# Minibinder design against a Streptomyces N-acetyltransferase

Target N-acetyltransferase: MARRAVTLSRIELADWRAVHSWASLIEVCRFQAWGPNTEEQTRAFVAAAVEAWAQSPQRRFPYAARCGGDVIGMGELHVRNREHQQGEITYVVHPRVWGQGVGTAIGEELLARGFEELRLHRIQATCELVPL

Starting binder: DEYELEFNSYAEAAEKVIDLALKHVPGAKSVAIVMGVIREADDDDPNEYEGYFILLVTNEKGETQPYRLSFKMSN

Predicted starting complex, target first:
């Protein structure tokens, strides 16, 4: 089976409707500090994300994630501390494409843009699995 | 419970996280990663990472339960 291609592009104001399609859903928002969003809240969130591309120095790099031209998620690279080269990636996937490897693909693309070293090293991790 | 994972890429990490949930969550049939956060854990060590995944674990009846898998990496 051919894997779905995921591409990242700068978030645009027009993407607010696609973002709202998951940001208004309780099943997406129940493990976050925000949402479910009203349309106004989603528009404000997307407008702020678009504005981030104009900041100097830029600290947030929000992307729309697409499959076949459809926006099906969002990913963001965030620079927390330039002096210590600290960064963060986050992403969210629309419920209609859950379980299809889309989140993994978004994460890989964000890491390639912000944390290339992680992809090149053997890494050990301790993990805790907790029900919500 | 705490677990140990070893991986060489984000894709491998994601696969192992899914497998870990399938193995350890009773009744698990499928697992979807729906959100992820990865960040540097220590101001003094740029190779030390931490984060979490939000997993939706589905049983044979189609019922879902969210989990957080938190991790801390070091090289």
């Amino acid at each position: 089976m051919a894997r779905r291609a995921v591409t990242l592009s700068r978030i645009e104001l027009a993407d607010w409707r696609a973002v709202h399609s998951w940001a208004s859903l309780i099943e997406v928002c129940r493990f976050q500090a925000w949402g479910p969003n009203t349309e106004e809240q989603t528009r404000a969130f997307v407008a702020a994300a678009v504005e981030a591309w104009a900041q100097s120095p830029q600290r947030r790099f929000p992307y729309a994630a697409r499959c076949g031209g459809d926006v099906i998620g969002m990913g963001e690279l965030h620079v927390r501390n330039r002096e210590h080269q600290q960064g963060e990636i986050t992403y969210v996937v629309h419920p209609r494409v859950w379980g299809q490897g889309v989140g993994t693909a978004i994460g890989e693309e964000l890491l390639a843009r912000g944390f290339e070293e992680l992809r090149l090293h053997r890494i050990q991790a301790t993990c805790e699995l907790v029900p919500l | 419970d705490e677990y140990e994972l070893e991986f060489n890429s984000y894709a491998e990490a994601a696969e192992k996280v899914i497998d870990l949930a399938l193995k350890h969550v009773p009744g698990a049939k499928s697992v979807a990663i729906v959100m992820g956060v990865i960040r540097e854990a220590d101001d003094d060590d740029p190779n030390e990472y931490e984060g979490y995944f939000i997993l939706l674990v589905t049983n044979e009846k189609g019922e879902t339960q969210p989990y957080r898998l938190s991790f801390k990496m070091s090289n």

All structures and outcomes here are predicted rather than measured, and real binding may differ.

## Glu2 to Lys, Tyr49 to Phe, Ser70 to Thr

Together, these binder mutations are expected to improve binding. Near the binder's N-terminus, Lys2 rests against target Thr126, where Glu2 only grazes target Cys127. On strand 3, Phe49 keeps tyrosine's contacts with target Phe115 and Leu118, a nonpolar patch that may not need the hydroxyl. Thr70 preserves the backbone pairing of strand 4 with target Glu128. All three carry forward.

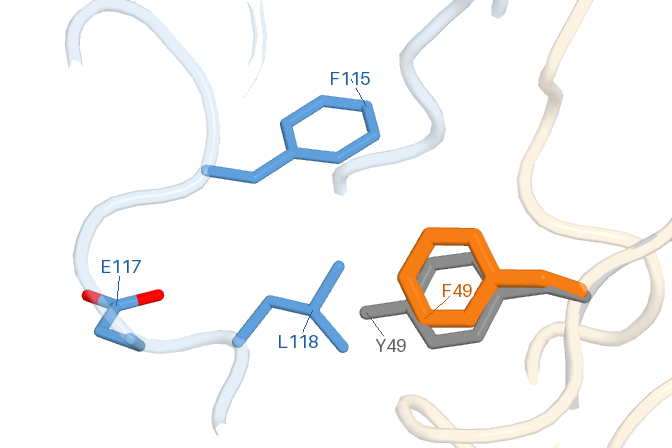
Tyr49 to Phe, with the old side chain gray, the new one orange, and target Phe115, Glu117 and Leu118 blue. Throughout, dashed lines are the polar contacts of just the one model drawn; the text follows the consensus of the predictions, so the two can differ.

## Tyr3 to Asn, Glu4 to Ala, Tyr10 to Asn

In predicted binding, this mutant is essentially unchanged. On strand 1, Asn3 keeps the backbone bond to target Cys127, while Ala4 loses a hydrogen bond to target Thr126. On the helix, Asn10 gives up tyrosine's hydrogen bond to target Tyr91 but touches target Glu108, Leu111 and Leu120. Neither lost bond appears essential. The mutations are not kept.

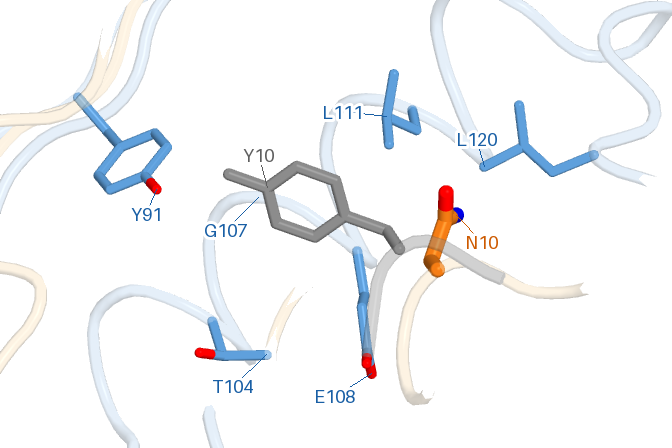
Tyr10 to Asn among target Tyr91, Thr104, Glu108, Leu111 and Leu120.

## Phe7 to Tyr, Phe53 to Gln

Consider Phe7 to Tyr with Phe53 to Gln. Relative to the best design so far, predicted affinity is raised. Tyr7 on strand 1 lies against target Ile123 and Ala125, as phenylalanine does. On strand 3, Gln53 turns a marginal contact with target Tyr91 into a hydrogen bond. That polar partnership may explain the gain, though neither mutation is tested alone. Both are kept.

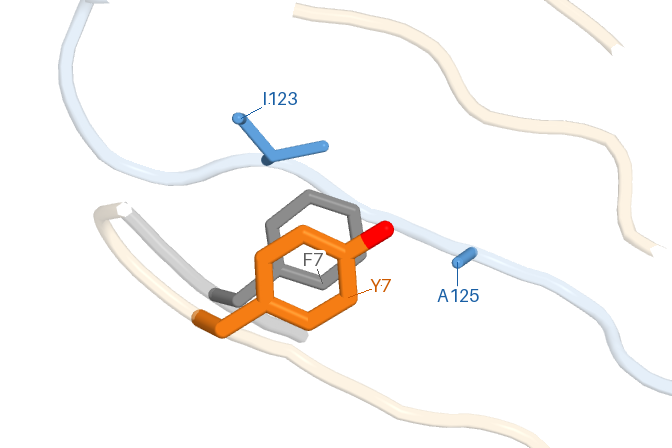
Phe7 to Tyr beside target Ile123 and Ala125.

## Tyr3 to Leu, Glu40 to Asn, Phe71 to Tyr

This combination is expected to weaken binding. Leu3 and Tyr71 both add packing against target Cys127. On strand 2, however, the shorter Asn40 keeps glutamate's hydrogen bonds but no longer reaches target Phe115, and binder Asp42 loses a salt bridge to target Arg80. Losses around this loop may outweigh the added packing, and the mutant is set aside.

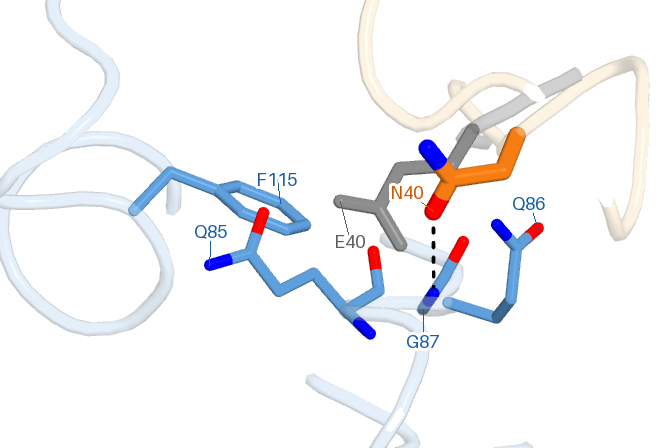
Glu40 to Asn near target Gln85, Gln86, Gly87 and Phe115.

## Gly36 to Tyr, Arg39 to Val, Lys72 to Arg

Modelled binding for this mutant is severely impaired, and it is dropped. No reliable complex emerges, so only the old contacts offer clues. Gly36 on strand 2 pairs with the backbone of target Tyr91, where a ring may not fit. Valine cannot replace the salt bridge from Arg39 to target Glu88. Position 72 bonds to target Thr126 through its backbone, which arginine could in principle preserve.

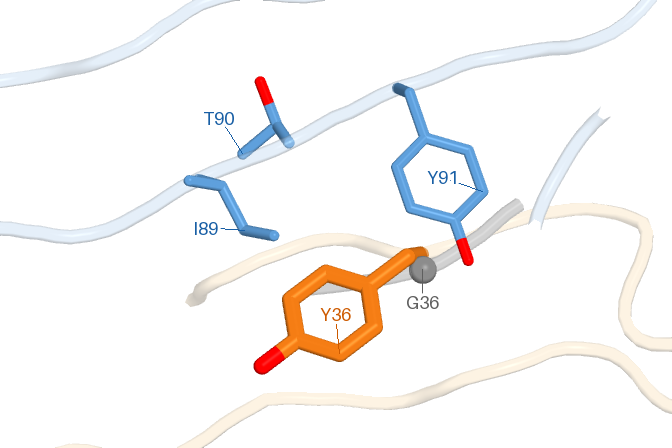
Gly36 to Tyr beside target Ile89, Thr90 and Tyr91.

## Met35 to Gln, Ala41 to Ser

Take Met35 to Gln with Ala41 to Ser. Computed affinity stays about level with the best design so far. Gln35 on strand 2 keeps methionine's contact with target Gln32 and adds hydrogen bonds to it and to the backbone of target Val28. These may only repay the cost of removing water from the amide. In the loop, Ser41 retains alanine's backbone bond to target Gln86. Neither is adopted.

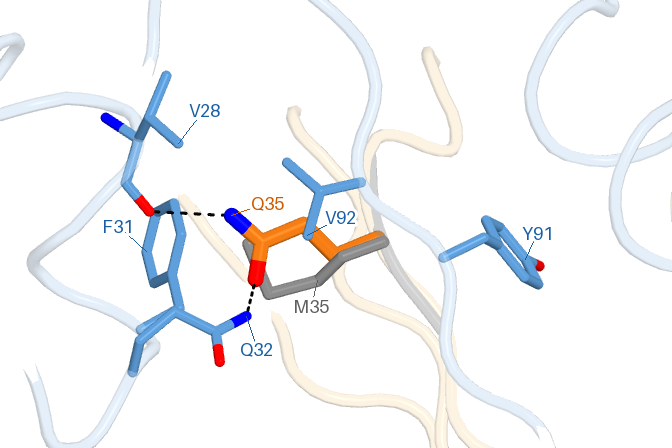
Met35 to Gln among target Val28, Phe31, Gln32 and Val92.

## Tyr10 to Asn, Val34 to Leu, Ile38 to Glu

These mutations are expected to weaken binding greatly, and are discarded. The mutant cannot be placed with confidence. In the best design so far, Val34 and Ile38 pair strand 2 with the target's backbone and touch target Trp98 and Leu111, respectively. Since Asn10 is tolerated in an earlier mutant, suspicion falls on a charge in the nonpolar setting of position 38, or on extra bulk at 34.

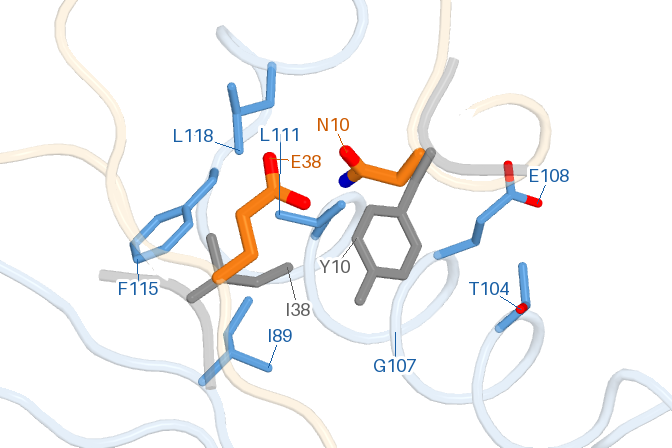
Tyr10 to Asn and Ile38 to Glu, overlaid on the earlier design's pose, with target Ile89, Glu108, Leu111 and Phe115.

## Glu15 to Asp, Leu55 to Ile, Tyr67 to Gln

Binding-wise, this mutant is predicted to be badly impaired, and its placement is uncertain. Glu15 on the helix and Leu55 on strand 3 hardly reach the target, and their replacements are conservative. Tyr67 on strand 4 covers target Leu129, Val130 and Pro131, so exchanging its ring for a polar amide is the likeliest cause. None is retained.

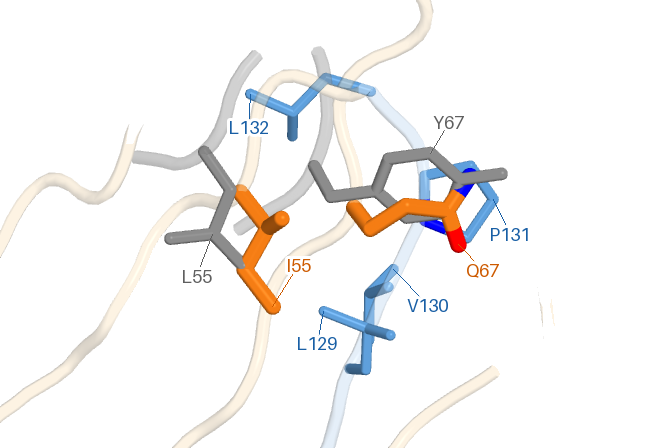
Tyr67 to Gln and Leu55 to Ile, overlaid on the earlier design's pose, with target Leu129 through Leu132.

## Leu5 to Phe, Tyr10 to Phe, Tyr67 to Leu

Consider these three hydrophobic replacements. Against the best design so far, predicted affinity is sharply lowered, and they are not kept. Without a dependable complex, the cause is open. Leu67 may cover target Leu129 through Pro131 less well than a ring, and Phe5 may crowd the spot where leucine meets target Cys127. Phe10 also lacks the hydroxyl that bonds to target Tyr91.

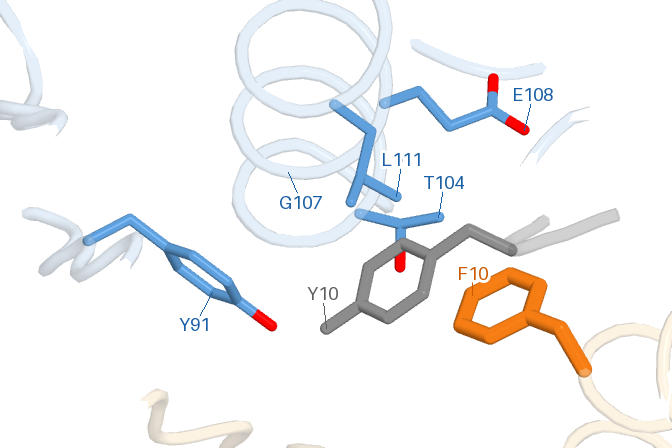
Tyr10 to Phe, overlaid on the earlier design's pose, with target Tyr91, Thr104, Glu108 and Leu111.

## Asn8 to Asp, Tyr10 to Arg, Phe49 to Asn

This set is expected to weaken binding. Asp8, in a loop, makes closer contact with target Arg122. Arg10 touches target Leu111 and Ala112 but abandons tyrosine's other partners, including target Tyr91 and Thr104. Asn49 trades packing against target Phe115 and Leu118 for a hydrogen bond to target Gln86. The new contacts seem a poor exchange for two aromatic rings, and the design stays as it is.

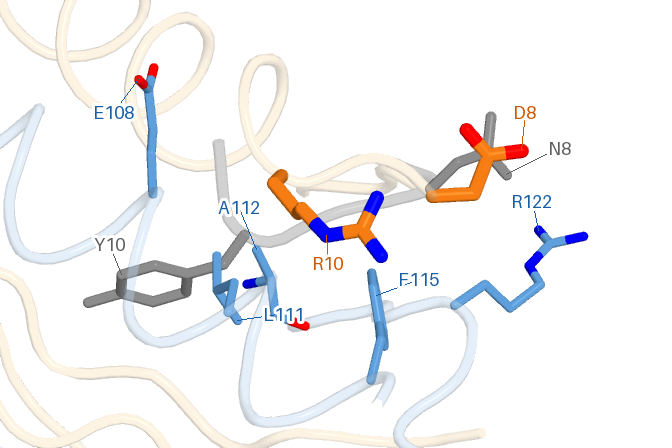
Tyr10 to Arg and Asn8 to Asp, with the old binder overlaid on the new pose, near target Leu111, Ala112 and Arg122.

## Leu5 to Asn, Glu40 to Arg, Thr70 to Glu

Computed binding for this mutant is impaired. Asn5 keeps its backbone pairing but loses leucine's contact with target Cys127. Arg40 bonds to the backbone of target Gln85 while giving up bonds to target Arg80 and Gly87. Glu70 puts a negative charge beside target Glu128. Any of these could contribute, and none carries forward.

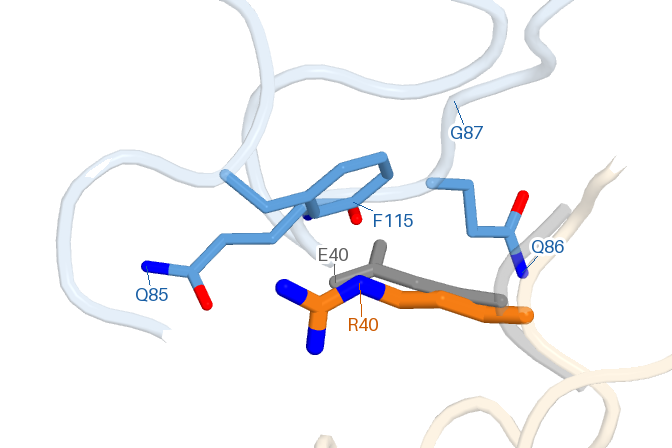
Glu40 to Arg near target Gln85, Gln86, Gly87 and Phe115.

## Tyr10 to Phe, Ala14 to Gln, Met35 to Gly

With these three mutations, predicted affinity falls far below that of the best design so far. Phe10 loses touch with target Tyr91, Gln14 meets target Thr104 as alanine does, and Gly35 gives up packing against target Gln32. The binder's loop also loses bonds to target Arg80 and Gln86, though it gains another to Gln86. Glycine may loosen strand 2, but the contacts do not fully explain so large a drop. The mutant is discarded.

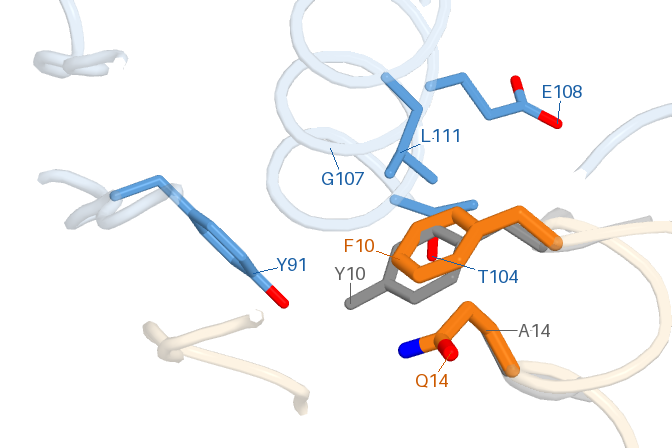
Tyr10 to Phe and Ala14 to Gln beside target Tyr91, Thr104, Glu108 and Leu111.

## Ala14 to Ser, Phe71 to Ala

Ala14 to Ser with Phe71 to Ala is expected to improve binding. Ser14 stays against target Thr104 and adds a hydrogen bond with little extra bulk. Position 71 on strand 4 only skims target Thr126 and Cys127 with either side chain, so its ring seems dispensable at the interface. The new bond is a plausible contributor, though the two effects cannot be separated. Both mutations carry forward.

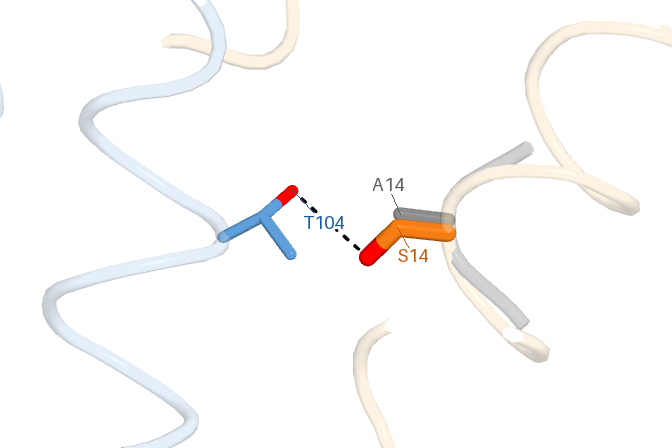
Ala14 to Ser beside target Thr104.

## Tyr7 to Phe, Tyr10 to Phe

In predicted binding, the double phenylalanine mutant is impaired. Phe7 keeps its contact with target Ile123 and adds target Ala125. Phe10 keeps tyrosine's packing but loses the hydrogen bond to target Tyr91. That loss may matter here, but Phe7 also reverses part of an earlier favorable pair, so either missing hydroxyl could be responsible. Neither mutation is adopted.

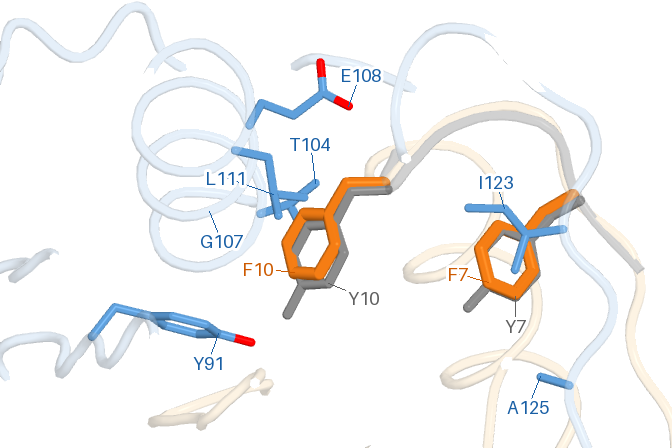
Tyr10 to Phe and Tyr7 to Phe with target Tyr91, Leu111, Ile123 and Ala125.

## Tyr67 to Ile, Met73 to Asn

Consider Tyr67 to Ile with Met73 to Asn. Relative to the best design so far, modelled affinity is greatly lowered, with no trustworthy bound arrangement. Both original side chains on strand 4 cover nonpolar surface: Tyr67 at target Leu129 through Pro131, and Met73 at target Ile123 and Ala125. A smaller branched group and a polar amide probably cover it poorly. Both are dropped.

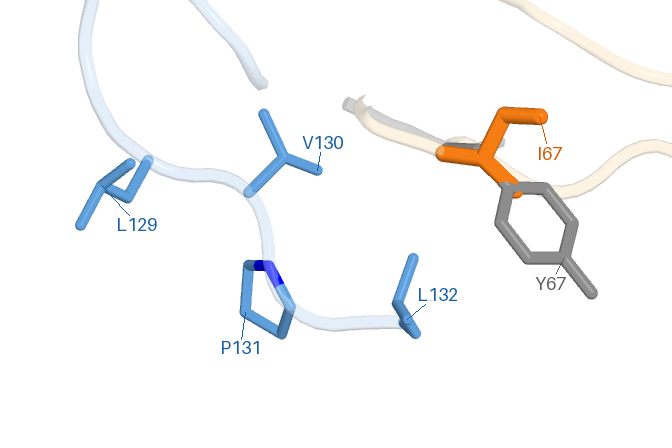
Tyr67 to Ile beside target Leu129, Val130, Pro131 and Leu132.

## Tyr7 to Arg, Arg39 to Lys

Tyr7 to Arg with Arg39 to Lys is expected to weaken binding severely, and the new contacts cannot be read reliably. Arg7 puts a charge where a ring meets the nonpolar target Ile123. Lys39 stays positive but may not reproduce arginine's salt bridge with target Glu88. The pair is set aside.

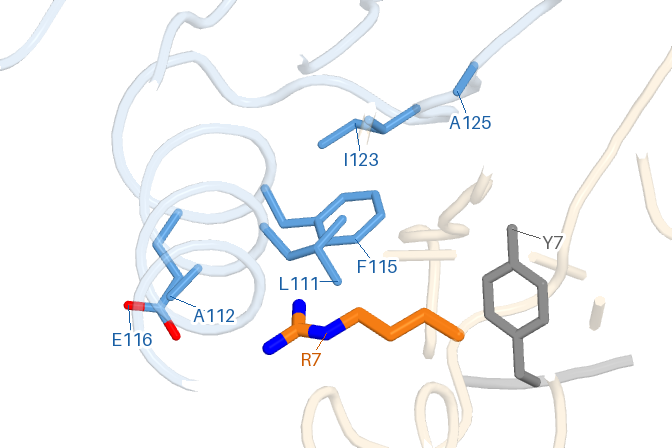
Tyr7 to Arg with target Leu111, Phe115, Ile123 and Ala125.

## Ile38 to Thr, Ala41 to Ser, Phe49 to Met

Binding-wise, this mutant is computed to be impaired. Thr38 keeps its backbone pairing and touches target Ile89, but loses isoleucine's reach to target Leu111 and Phe115. Met49 holds target Leu118 but also lets go of Phe115. Position 41 remains marginal, so thinner coverage of the hydrophobic patch is the likelier cause. None is kept.

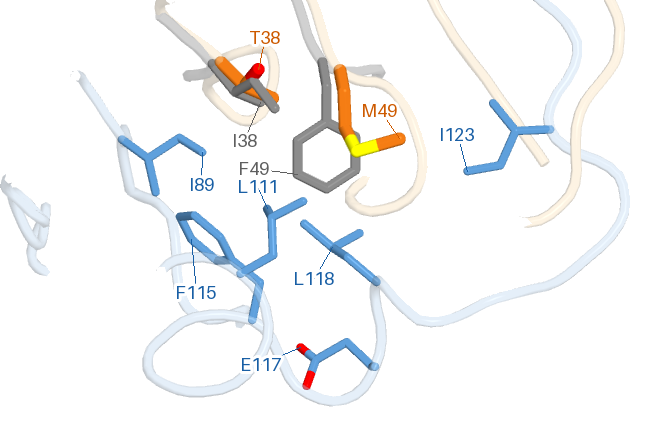
Ile38 to Thr and Phe49 to Met among target Ile89, Leu111, Phe115 and Leu118.

## Glu6 to Lys, Tyr10 to Phe, Val37 to Ser

Take these three mutations together. Relative to the best design so far, predicted affinity is raised. Lys6 on strand 1 forfeits a salt bridge to target Arg122 and a hydrogen bond to target Gln124. Phe10 loses the bond to target Tyr91 but keeps its packing and adds target Leu120. On strand 2, Ser37 bonds to target Glu88 and the backbone of target Ile89, where valine offers only packing.

Binder Asn8 and Ser9 also gain bonds to the backbone of target Arg122 and Leu120. The new contacts may outweigh the losses, though no single mutation can take the credit. All three are kept.

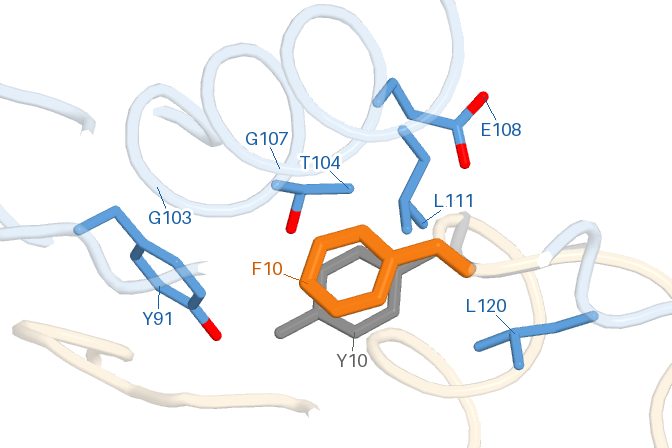
Tyr10 to Phe among target Tyr91, Thr104, Glu108, Leu111 and Leu120.

## The resulting design

This last mutant is the best design overall, with far better predicted binding than the start and a confidently modelled interface. It carries Glu2 to Lys, Glu6 to Lys, Phe7 to Tyr, Tyr10 to Phe, Ala14 to Ser, Val37 to Ser, Tyr49 to Phe, Phe53 to Gln, Ser70 to Thr and Phe71 to Ala.

Final binder: DKYELKYNSFAEASEKVIDLALKHVPGAKSVAIVMGSIREADDDDPNEFEGYQILLVTNEKGETQPYRLTAKMSN

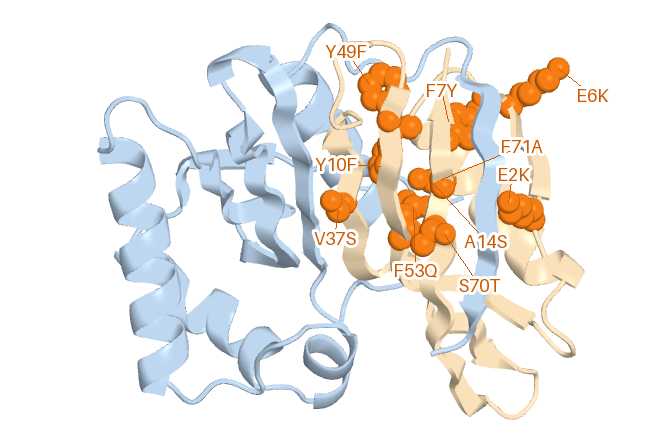
The final complex, with the target pale blue, the binder pale orange and side chains that differ from the start as orange spheres.

## What this target wants from a binder

The predictions favor an interface built on backbone pairing: binder strand 2 along target Gly87 through Val93, and strands 1 and 4 along the target's C-terminal stretch from Ile123 onward. Side-chain preferences are inferences, since every mutant combines changes.

Around that framework, the favored designs cover the target's nonpolar surface. Binder Tyr67 lies over target Leu129 through Pro131, and every mutant replacing it loses heavily in predicted binding. Binder Tyr7 and Met73 cover target Ile123 and Ala125, binder Leu5 meets target Cys127, and binder Val34 meets target Trp98. Binder Ile38 and Phe49 serve the patch around target Ile89 and Leu118. Position 10 is aromatic in every retained design, although asparagine is tolerated once and phenylalanine fares well or poorly according to its accompanying mutations.

The predictions also favor modest polar side chains where a partner is within reach: Ser14 for target Thr104, Ser37 for target Glu88 and Gln53 for target Tyr91. They support keeping binder Gly36, Arg39 and Glu40, while position 71 can be small. They argue against charge at 7 or 38, arginine at 10, glycine at 35, an acid at 70 beside target Glu128, and short polar replacements at 5, 38, 49 or 73.